Scientist: The target is a Novosphingobium response regulator with CheY-like receiver and winged-helix DNA-binding domains. Its sequence here, possibly a single domain, is: MTATCPHCSKDISEDAAIERGPWWLHPAGAFLHGDPQPISRQQARVLYAVARANGEPITHHDIPGCGEGTLAHHLRMIRKALGERYPVSTLRGRGFVWAPC

The starting binder is a nanobody: QVQLVESGGGLVQPGGSLRLSCVASGFTSDILATNWFRQAPGKEREFVAGVFYSRGSPYYADSVKGRFTVSRDDAKNTVYLQMNSLKPEDTGVYYCKRTDLRNFPALWGQGTQVTVSS

Predicted starting complex, target first:
Amino acid sequence: MTATCPHCSKDISEDAAIERGPWWLHPAGAFLHGDPQPISRQQARVLYAVARANGEPITHHDIPGCGEGTLAHHLRMIRKALGERYPVSTLRGRGFVWAPC
Amino acid sequence: QVQLVESGGGLVQPGGSLRLSCVASGFTSDILATNWFRQAPGKEREFVAGVFYSRGSPYYADSVKGRFTVSRDDAKNTVYLQMNSLKPEDTGVYYCKRTDLRNFPALWGQGTQVTVSS
Repeated sequence: MTATCPHCSKDISEDAAIERGPWWLHPAGAFLHGDPQPISRQQARVLYAVARANGEPITHHDIPGCGEGTLAHHLRMIRKALGERYPVSTLRGRGFVWAPC
Repeated sequence: QVQLVESGGGLVQPGGSLRLSCVASGFTSDILATNWFRQAPGKEREFVAGVFYSRGSPYYADSVKGRFTVSRDDAKNTVYLQMNSLKPEDTGVYYCKRTDLRNFPALWGQGTQVTVSS
């Protein structure tokens, strides 16, 4: 049985979820301090990919169907939605890494 | 009806300890996490500590790491916040919040007062 995210009404499989500090992350959505975050499904998929790498940088090559410009756009939109909660850092020449501050 | 009730607050001197309890009635099985927040007079509610139910992983605000500990007693449907080495800055009303994956919005308790004063 899969859980459904009440915010987006999409199935959430707990088997895929990961925990990073106070973050609960899933390809369909994310929670911080128990609050669902106001990001789209595609944004959640991107954020999940960064978090799943567990400190290793990722690039668009690590996200199926995602070009270089498209990844940068998604991360910009995630930053806009999350503000100071934004947990991704850019490592010059290497990609993007989970680095909550 | 489903409710969370905090207890265990009180007046304590700096350096003292308190243990807060968050007891839930009307229990669900899809619990994601329980989080503790606090609110000092004139300030916004701030995150203190929490725990995920899947792996039991606790997490803490930097200001309380090493002094506070979150634990669970699932048989009693209770989450605890053990607060050691209390400081005046820890003064405030402490609230627990429970999140489950199916039941939004999250449930909040009514709060319990903690006062740390010499």

Where do they meet?

Colleague: On the target's strand residues Glu19, Trp23, Trp24 and Phe31, its helical Glu14, and loops including Gly21, Pro22 and His33 to Asp35. Every structure and outcome here is a computed prediction, with nothing measured in a lab. Numbering is sequential along each chain, with no antibody scheme.

Scientist: Round one mutates the binder with N35Y, T99L and R102L. Asn35 and Thr99 hydrogen-bond to the target backbone at His33 and Gly34, while Arg102 grazes target Thr2. What happens to binding?

Colleague: It is predicted to deteriorate sharply, with no reliable placement of the binder. Losing those backbone bonds may be why. The starting design stays.

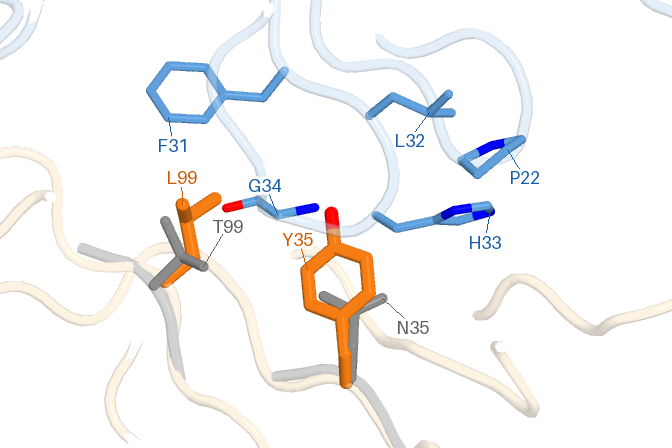
T99L and N35Y overlaid on the earlier pose near target Phe31, His33 and Gly34, with old side chains gray, new ones orange and target residues blue. Throughout, dashed lines are the polar contacts of just the one model drawn; the text goes by what most predictions agree on, which may be fewer bonds.

Scientist: Next come N35Q, F52W and Y59V. Asn35 touches target His33, Phe52 lies against target Glu19, Pro22, Trp23 and Trp24, and Tyr59 covers target Gly21 and Pro22. Is the binder less effective?

Colleague: Yes, far less in the prediction, and its position is uncertain. Enlarging one ring while removing another may spoil the fit around target Pro22.

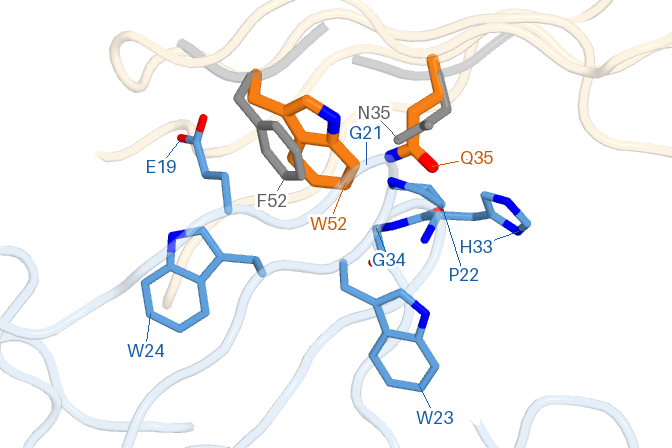
F52W and N35Q overlaid on the earlier pose near target Pro22, Trp24 and His33.

Scientist: Ser54 hydrogen-bonds to target Glu19, Lys97 salt-bridges target Asp35, and Leu101 rests on target Glu14, Trp24 and Phe31. Do S54R, K97S and L101V compromise binding?

Colleague: Yes, predicted binding suffers badly, and no dependable pose emerges. Serine probably cannot replace the salt bridge, and valine has less reach than leucine.

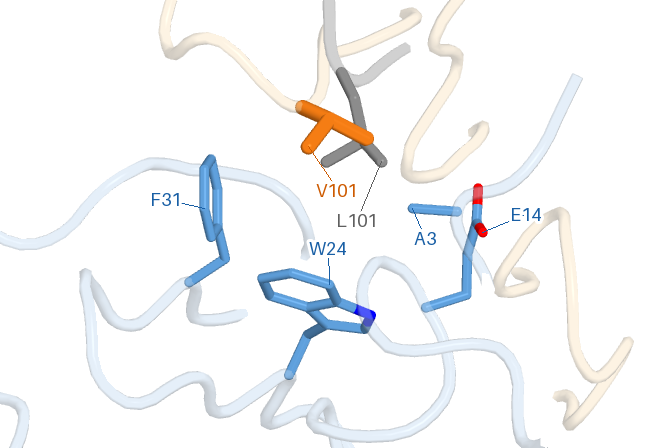
L101V beside target Glu14, Trp24 and Phe31.

Scientist: Leu32 and Leu101 share target Trp24 and Phe31, and Ser54 bonds to target Glu19. After L32I, S54I and L101R, how well does it bind?

Colleague: Much less well, the prediction suggests, with no settled interface. Arginine's charge may suit that aromatic patch poorly, though its effect isn't isolated.

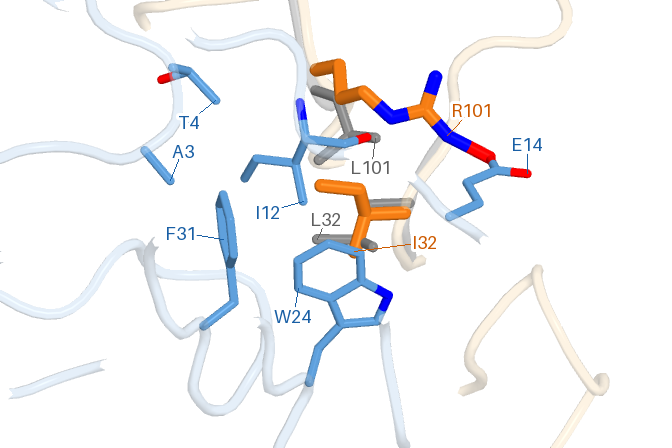
L101R and L32I beside target Glu14, Trp24 and Phe31.

Scientist: S54T, L101K and F104L change the serine on target Glu19, the leucine on the aromatic patch, and the ring on target Pro36. The consequence?

Colleague: Decline, a clear one as modelled. Thr54 keeps the hydrogen bond, Lys101 salt-bridges target Glu14, and Arg55 gains bonds to target Ala17 and Glu19. But Lys101 leaves the aromatics and Leu104 has no steady contact, so the polar gains apparently don't repay the lost packing.

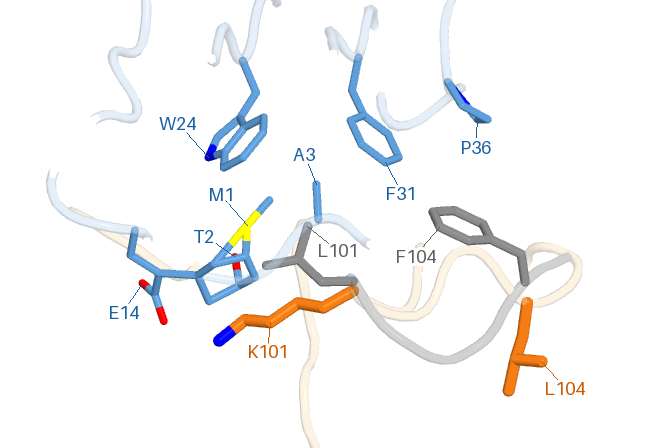
L101K and F104L beside target Glu14, Trp24, Phe31 and Pro36.

Scientist: Thr99 touches target Phe31 and Gly34, Leu101 covers the aromatic patch, and Arg102 skims target Thr2. What happens with T99R, L101P and R102G?

Colleague: Predicted binding deteriorates greatly, leaving no trustworthy pose. Proline restricts the backbone and glycine loosens it, which could reshape the binder's CDR3 loop.

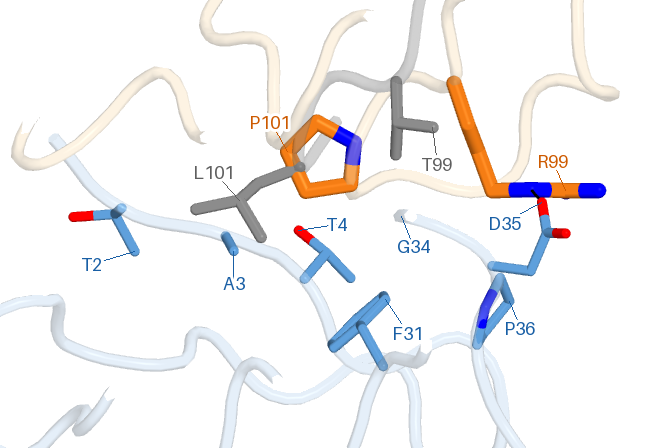
L101P and T99R beside target Phe31, Gly34 and Asp35.

Scientist: Phe52 and Leu101 both touch target Trp24, and Ser57 hydrogen-bonds to target Glu19. Do F52Q, S57Q and L101A make it less effective?

Colleague: Yes, it is expected to be far less effective. The interface is unresolved, plausibly because much of its hydrophobic surface is gone.

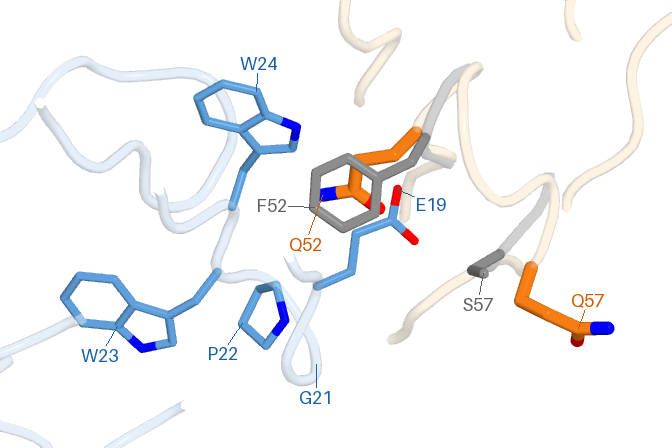
F52Q and S57Q overlaid on the earlier pose near target Glu19, Pro22 and Trp24.

Scientist: Asn35 holds target His33, Arg55 brushes target Ala17 and Glu19, and Leu101 meets the aromatics. Do N35Y, R55H and L101N compromise binding?

Colleague: Yes, severely, as computed, with no convincing placement. Small, polar Asn101 is probably a poor cover for the target's rings.

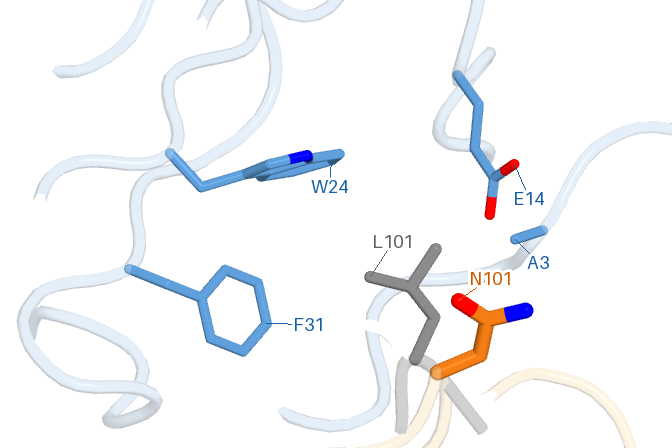
L101N overlaid on the earlier pose near target Glu14, Trp24 and Phe31.

Scientist: Phe52 sits by target Pro22, while Lys97 and Thr99 bond to the target backbone at His33 and Gly34. How well does it bind after F52W, K97A and T99G?

Colleague: Far less well, by prediction, and no firm pose appears. Alanine and glycine cannot make those side-chain bonds, which may release the target loop.

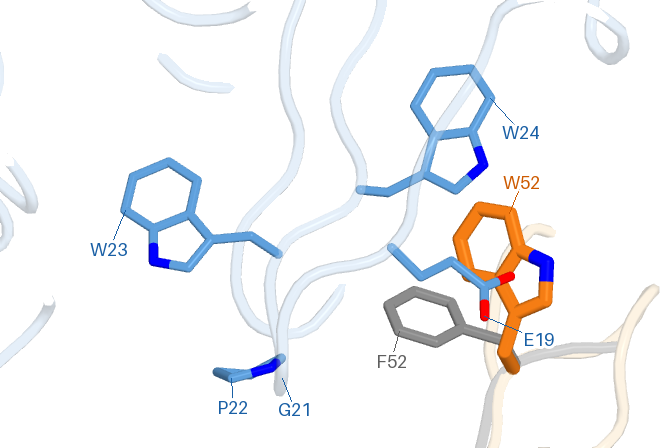
F52W overlaid on the earlier pose near target Glu19, Pro22 and Trp24.

Scientist: N35Y, S54D and T99Y replace the hydrogen-bond partners of target His33, Glu19 and Gly34, respectively. One word?

Colleague: Decline, and a steep predicted one, with the docking uncertain. The tyrosines may crowd the target loop, and Asp54 could repel target Glu19.

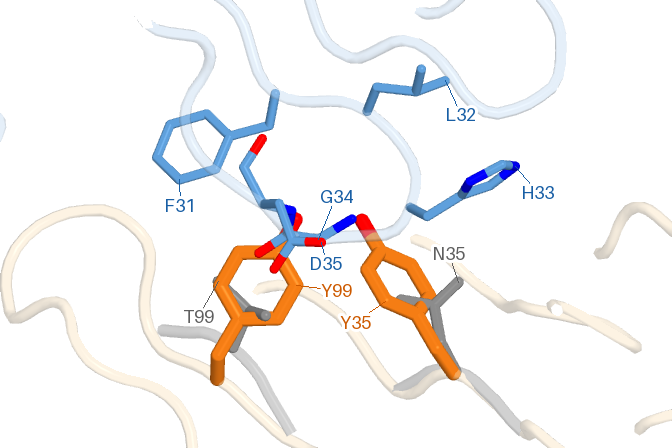
T99Y and N35Y overlaid on the earlier pose near target Phe31, His33 and Gly34.

Scientist: Leu32 touches the aromatic patch, Asn35 target His33, and Ser57 target Glu19. What happens with L32I, N35D and S57T?

Colleague: Modelled binding deteriorates heavily, without a credible pose. The mutations are conservative in size, but aspartate lacks asparagine's hydrogen-bond donor and may be unwelcome near target Asp35.

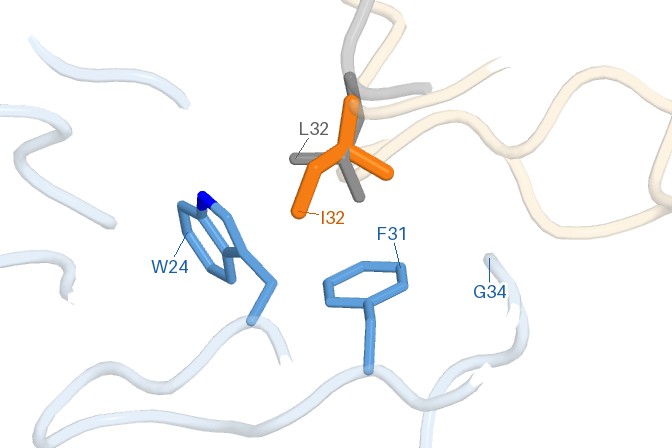
L32I overlaid on the earlier pose near target Trp24 and Phe31.

Scientist: Leu32 and Phe52 both contact target Trp24, and Arg102 just reaches target Thr2. Do L32K, F52L and R102V leave it less effective?

Colleague: Yes, far less, according to the prediction. No contacts can be trusted, but adding charge and removing a ring beside target Trp24 could disrupt packing.

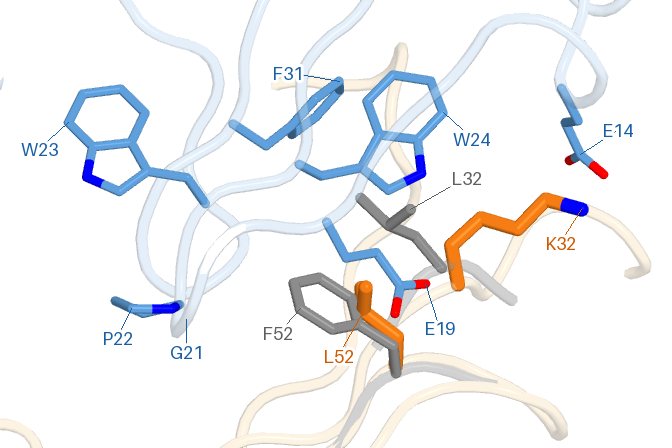
F52L and L32K overlaid on the earlier pose near target Pro22, Trp24 and Phe31.

Scientist: Ser54 pairs with target Glu19, Lys97 with target Asp35, and Thr99 with target Gly34. Do S54H, K97S and T99E compromise binding?

Colleague: Yes, the computed loss is large and the pose unclear. Removing a positive charge and adding a negative one near target Asp35 is probably unfavorable.

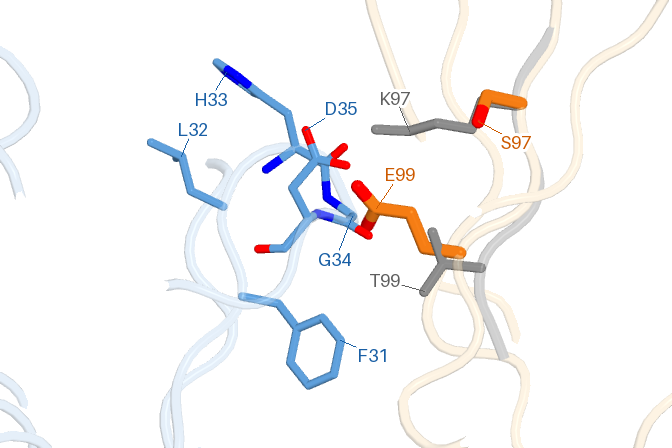
T99E and K97S overlaid on the earlier pose near target His33, Gly34 and Asp35.

Scientist: L32Y, N35L and L101N replace both leucines on the aromatic patch and the asparagine on target His33. How well does it bind then?

Colleague: Much less well is the expectation, with no assured placement. Leu35 cannot keep the side-chain hydrogen bond, and Asn101 offers little hydrophobic surface; either could matter.

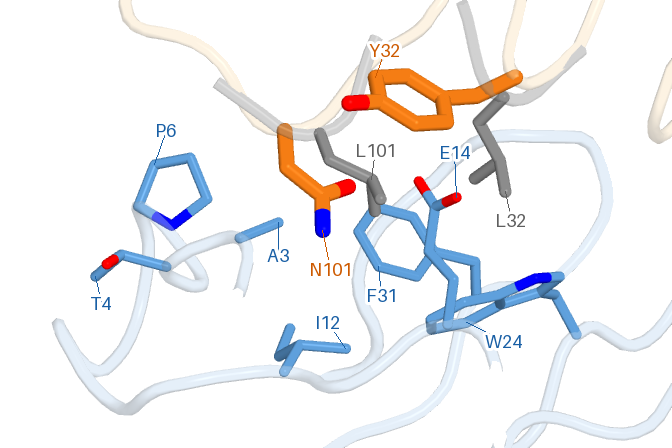
L101N and L32Y overlaid on the earlier pose near target Glu14, Trp24 and Phe31.

Scientist: Phe52 and Ser57 meet target Glu19, and Lys97 grips target His33 to Asp35. A verdict on F52Y, S57R and K97L?

Colleague: Decline, predicted to be large. The binder finds no reliable position, perhaps because leucine cannot supply lysine's polar bonds. The start remains the best design so far.

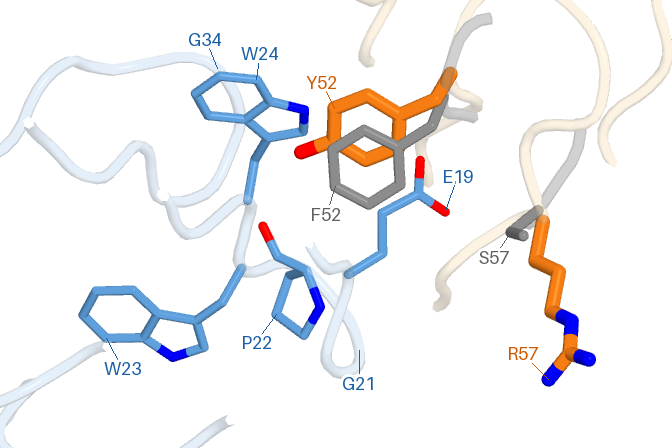
F52Y and S57R overlaid on the earlier pose near target Glu19, Pro22 and Trp24.

Scientist: L32A, S54R and L101F replace both leucines on target Trp24 and Phe31 and the serine on target Glu19. What happens to binding?

Colleague: It is predicted to improve, making this the best design so far. Phe101 lies against both target rings, while Ala32 has no steady contact. Arg54 forms a salt bridge with target Glu14, as does the unchanged Arg102. Phenylalanine may cover the patch better, with alanine making room. S54R also appears in round three's loss, so its context seems to matter, and no single mutation earns the credit.

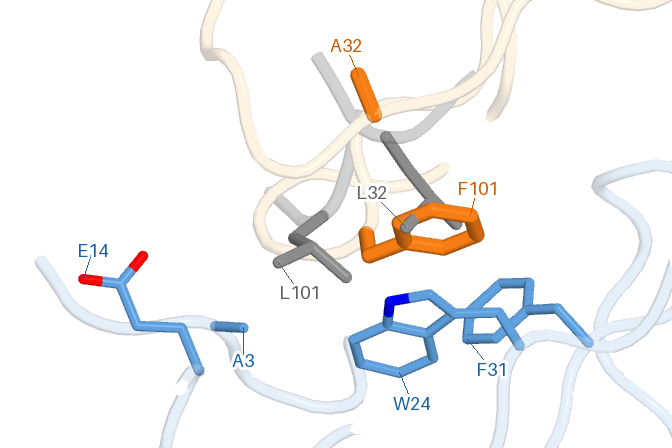
L101F and L32A beside target Glu14, Trp24 and Phe31.

Scientist: That design now takes I31F, Y53I and P58T. Binder Ile31 touches target Glu14, while Tyr53 and Pro58 have no steady target contact. Is it less effective?

Colleague: No, it is predicted to be more effective, and all three mutations carry forward. The binder's new Phe31 reaches target Glu14, Ala17 and Trp24, although Phe52 loses touch with target Trp23. The ring's broader packing may explain the gain. Ile53 and Thr58 make no steady contact either, so the contacts don't explain any part they play.

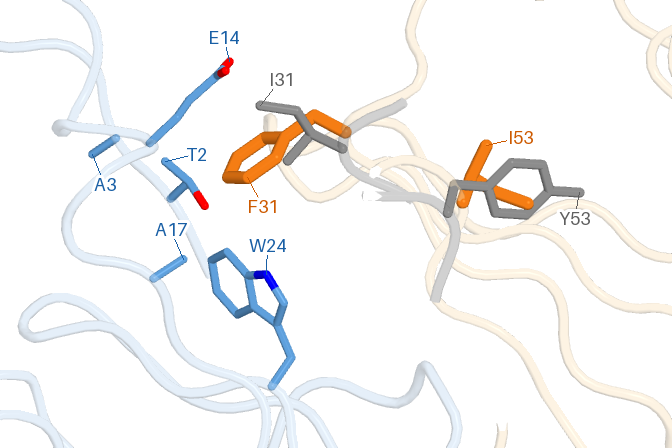
I31F and Y53I beside target Glu14, Ala17 and Trp24.

Scientist: Ser57 bonds to target Glu19, Tyr59 covers target Gly21 and Pro22, and Phe101 sits on the aromatic patch. Do S57A, Y59N and F101W compromise binding relative to the best design so far?

Colleague: Yes, greatly, as modelled, so they are dropped. The pose is uncertain. Alanine forfeits a hydrogen bond, asparagine covers less surface, and tryptophan may be too bulky.

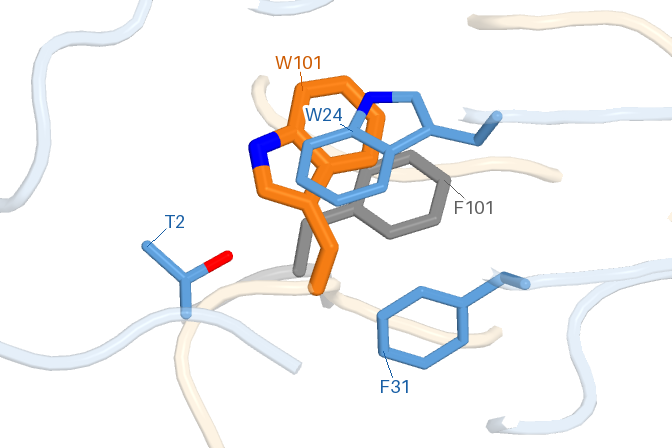
F101W overlaid on the earlier pose near target Trp24 and Phe31.

Scientist: Arg54 salt-bridges target Glu14, Tyr59 rests on target Gly21 and Pro22, and Phe101 meets the target's rings. After R54K, Y59W and F101L, how well does it bind?

Colleague: Far less well in the prediction, with no dependable interface. Leu101 may underfill the patch now that binder position 32 is alanine, or Trp59 may crowd the target loop.

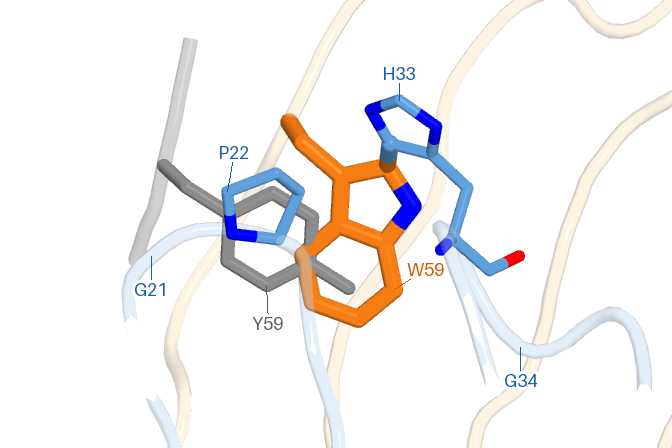
Y59W beside target Gly21, Pro22 and His33.

Scientist: Which design is best overall?

Colleague: Round seventeen's, carrying I31F, L32A, Y53I, S54R, P58T and L101F. Its interface is confidently modelled, and its predicted binding is far better than the start's. Its sequence is: QVQLVESGGGLVQPGGSLRLSCVASGFTSDFAATNWFRQAPGKEREFVAGVFIRRGSTYYADSVKGRFTVSRDDAKNTVYLQMNSLKPEDTGVYYCKRTDFRNFPALWGQGTQVTVSS

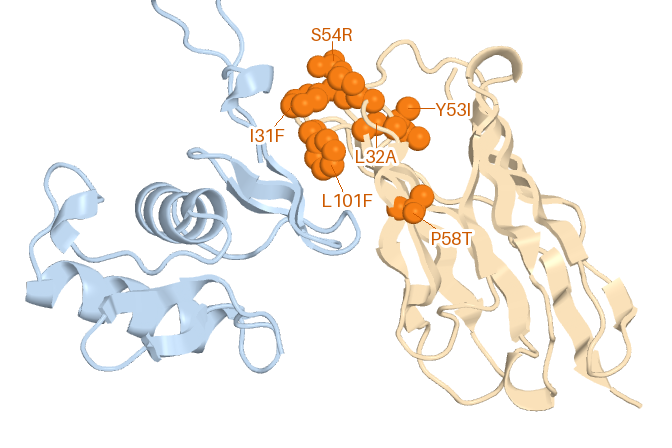
The final complex, with the target pale blue, the binder pale orange and side chains that differ from the start as orange spheres.

Scientist: So what does this target want from a binder?

Colleague: The predictions favor phenylalanines at binder positions 31, 52 and 101 around target Trp24, with Tyr59 over target Gly21 and Pro22. They favor positive or hydrogen-bonding partners for the acidic residues: Arg54 and Arg102 for target Glu14, and Arg55 and Ser57 for target Glu19. Binder Asn35 and Phe47 rest against target His33, while Lys97 and Thr99 bond to that loop's backbone and Lys97 pairs with target Asp35.

They disfavor combinations that put small, polar or charged residues at binder position 101, add acids near the target's own, or replace binder Asn35, Phe52, Ser57, Tyr59, Lys97 or Thr99. Since every round changes several residues, each preference remains an inference.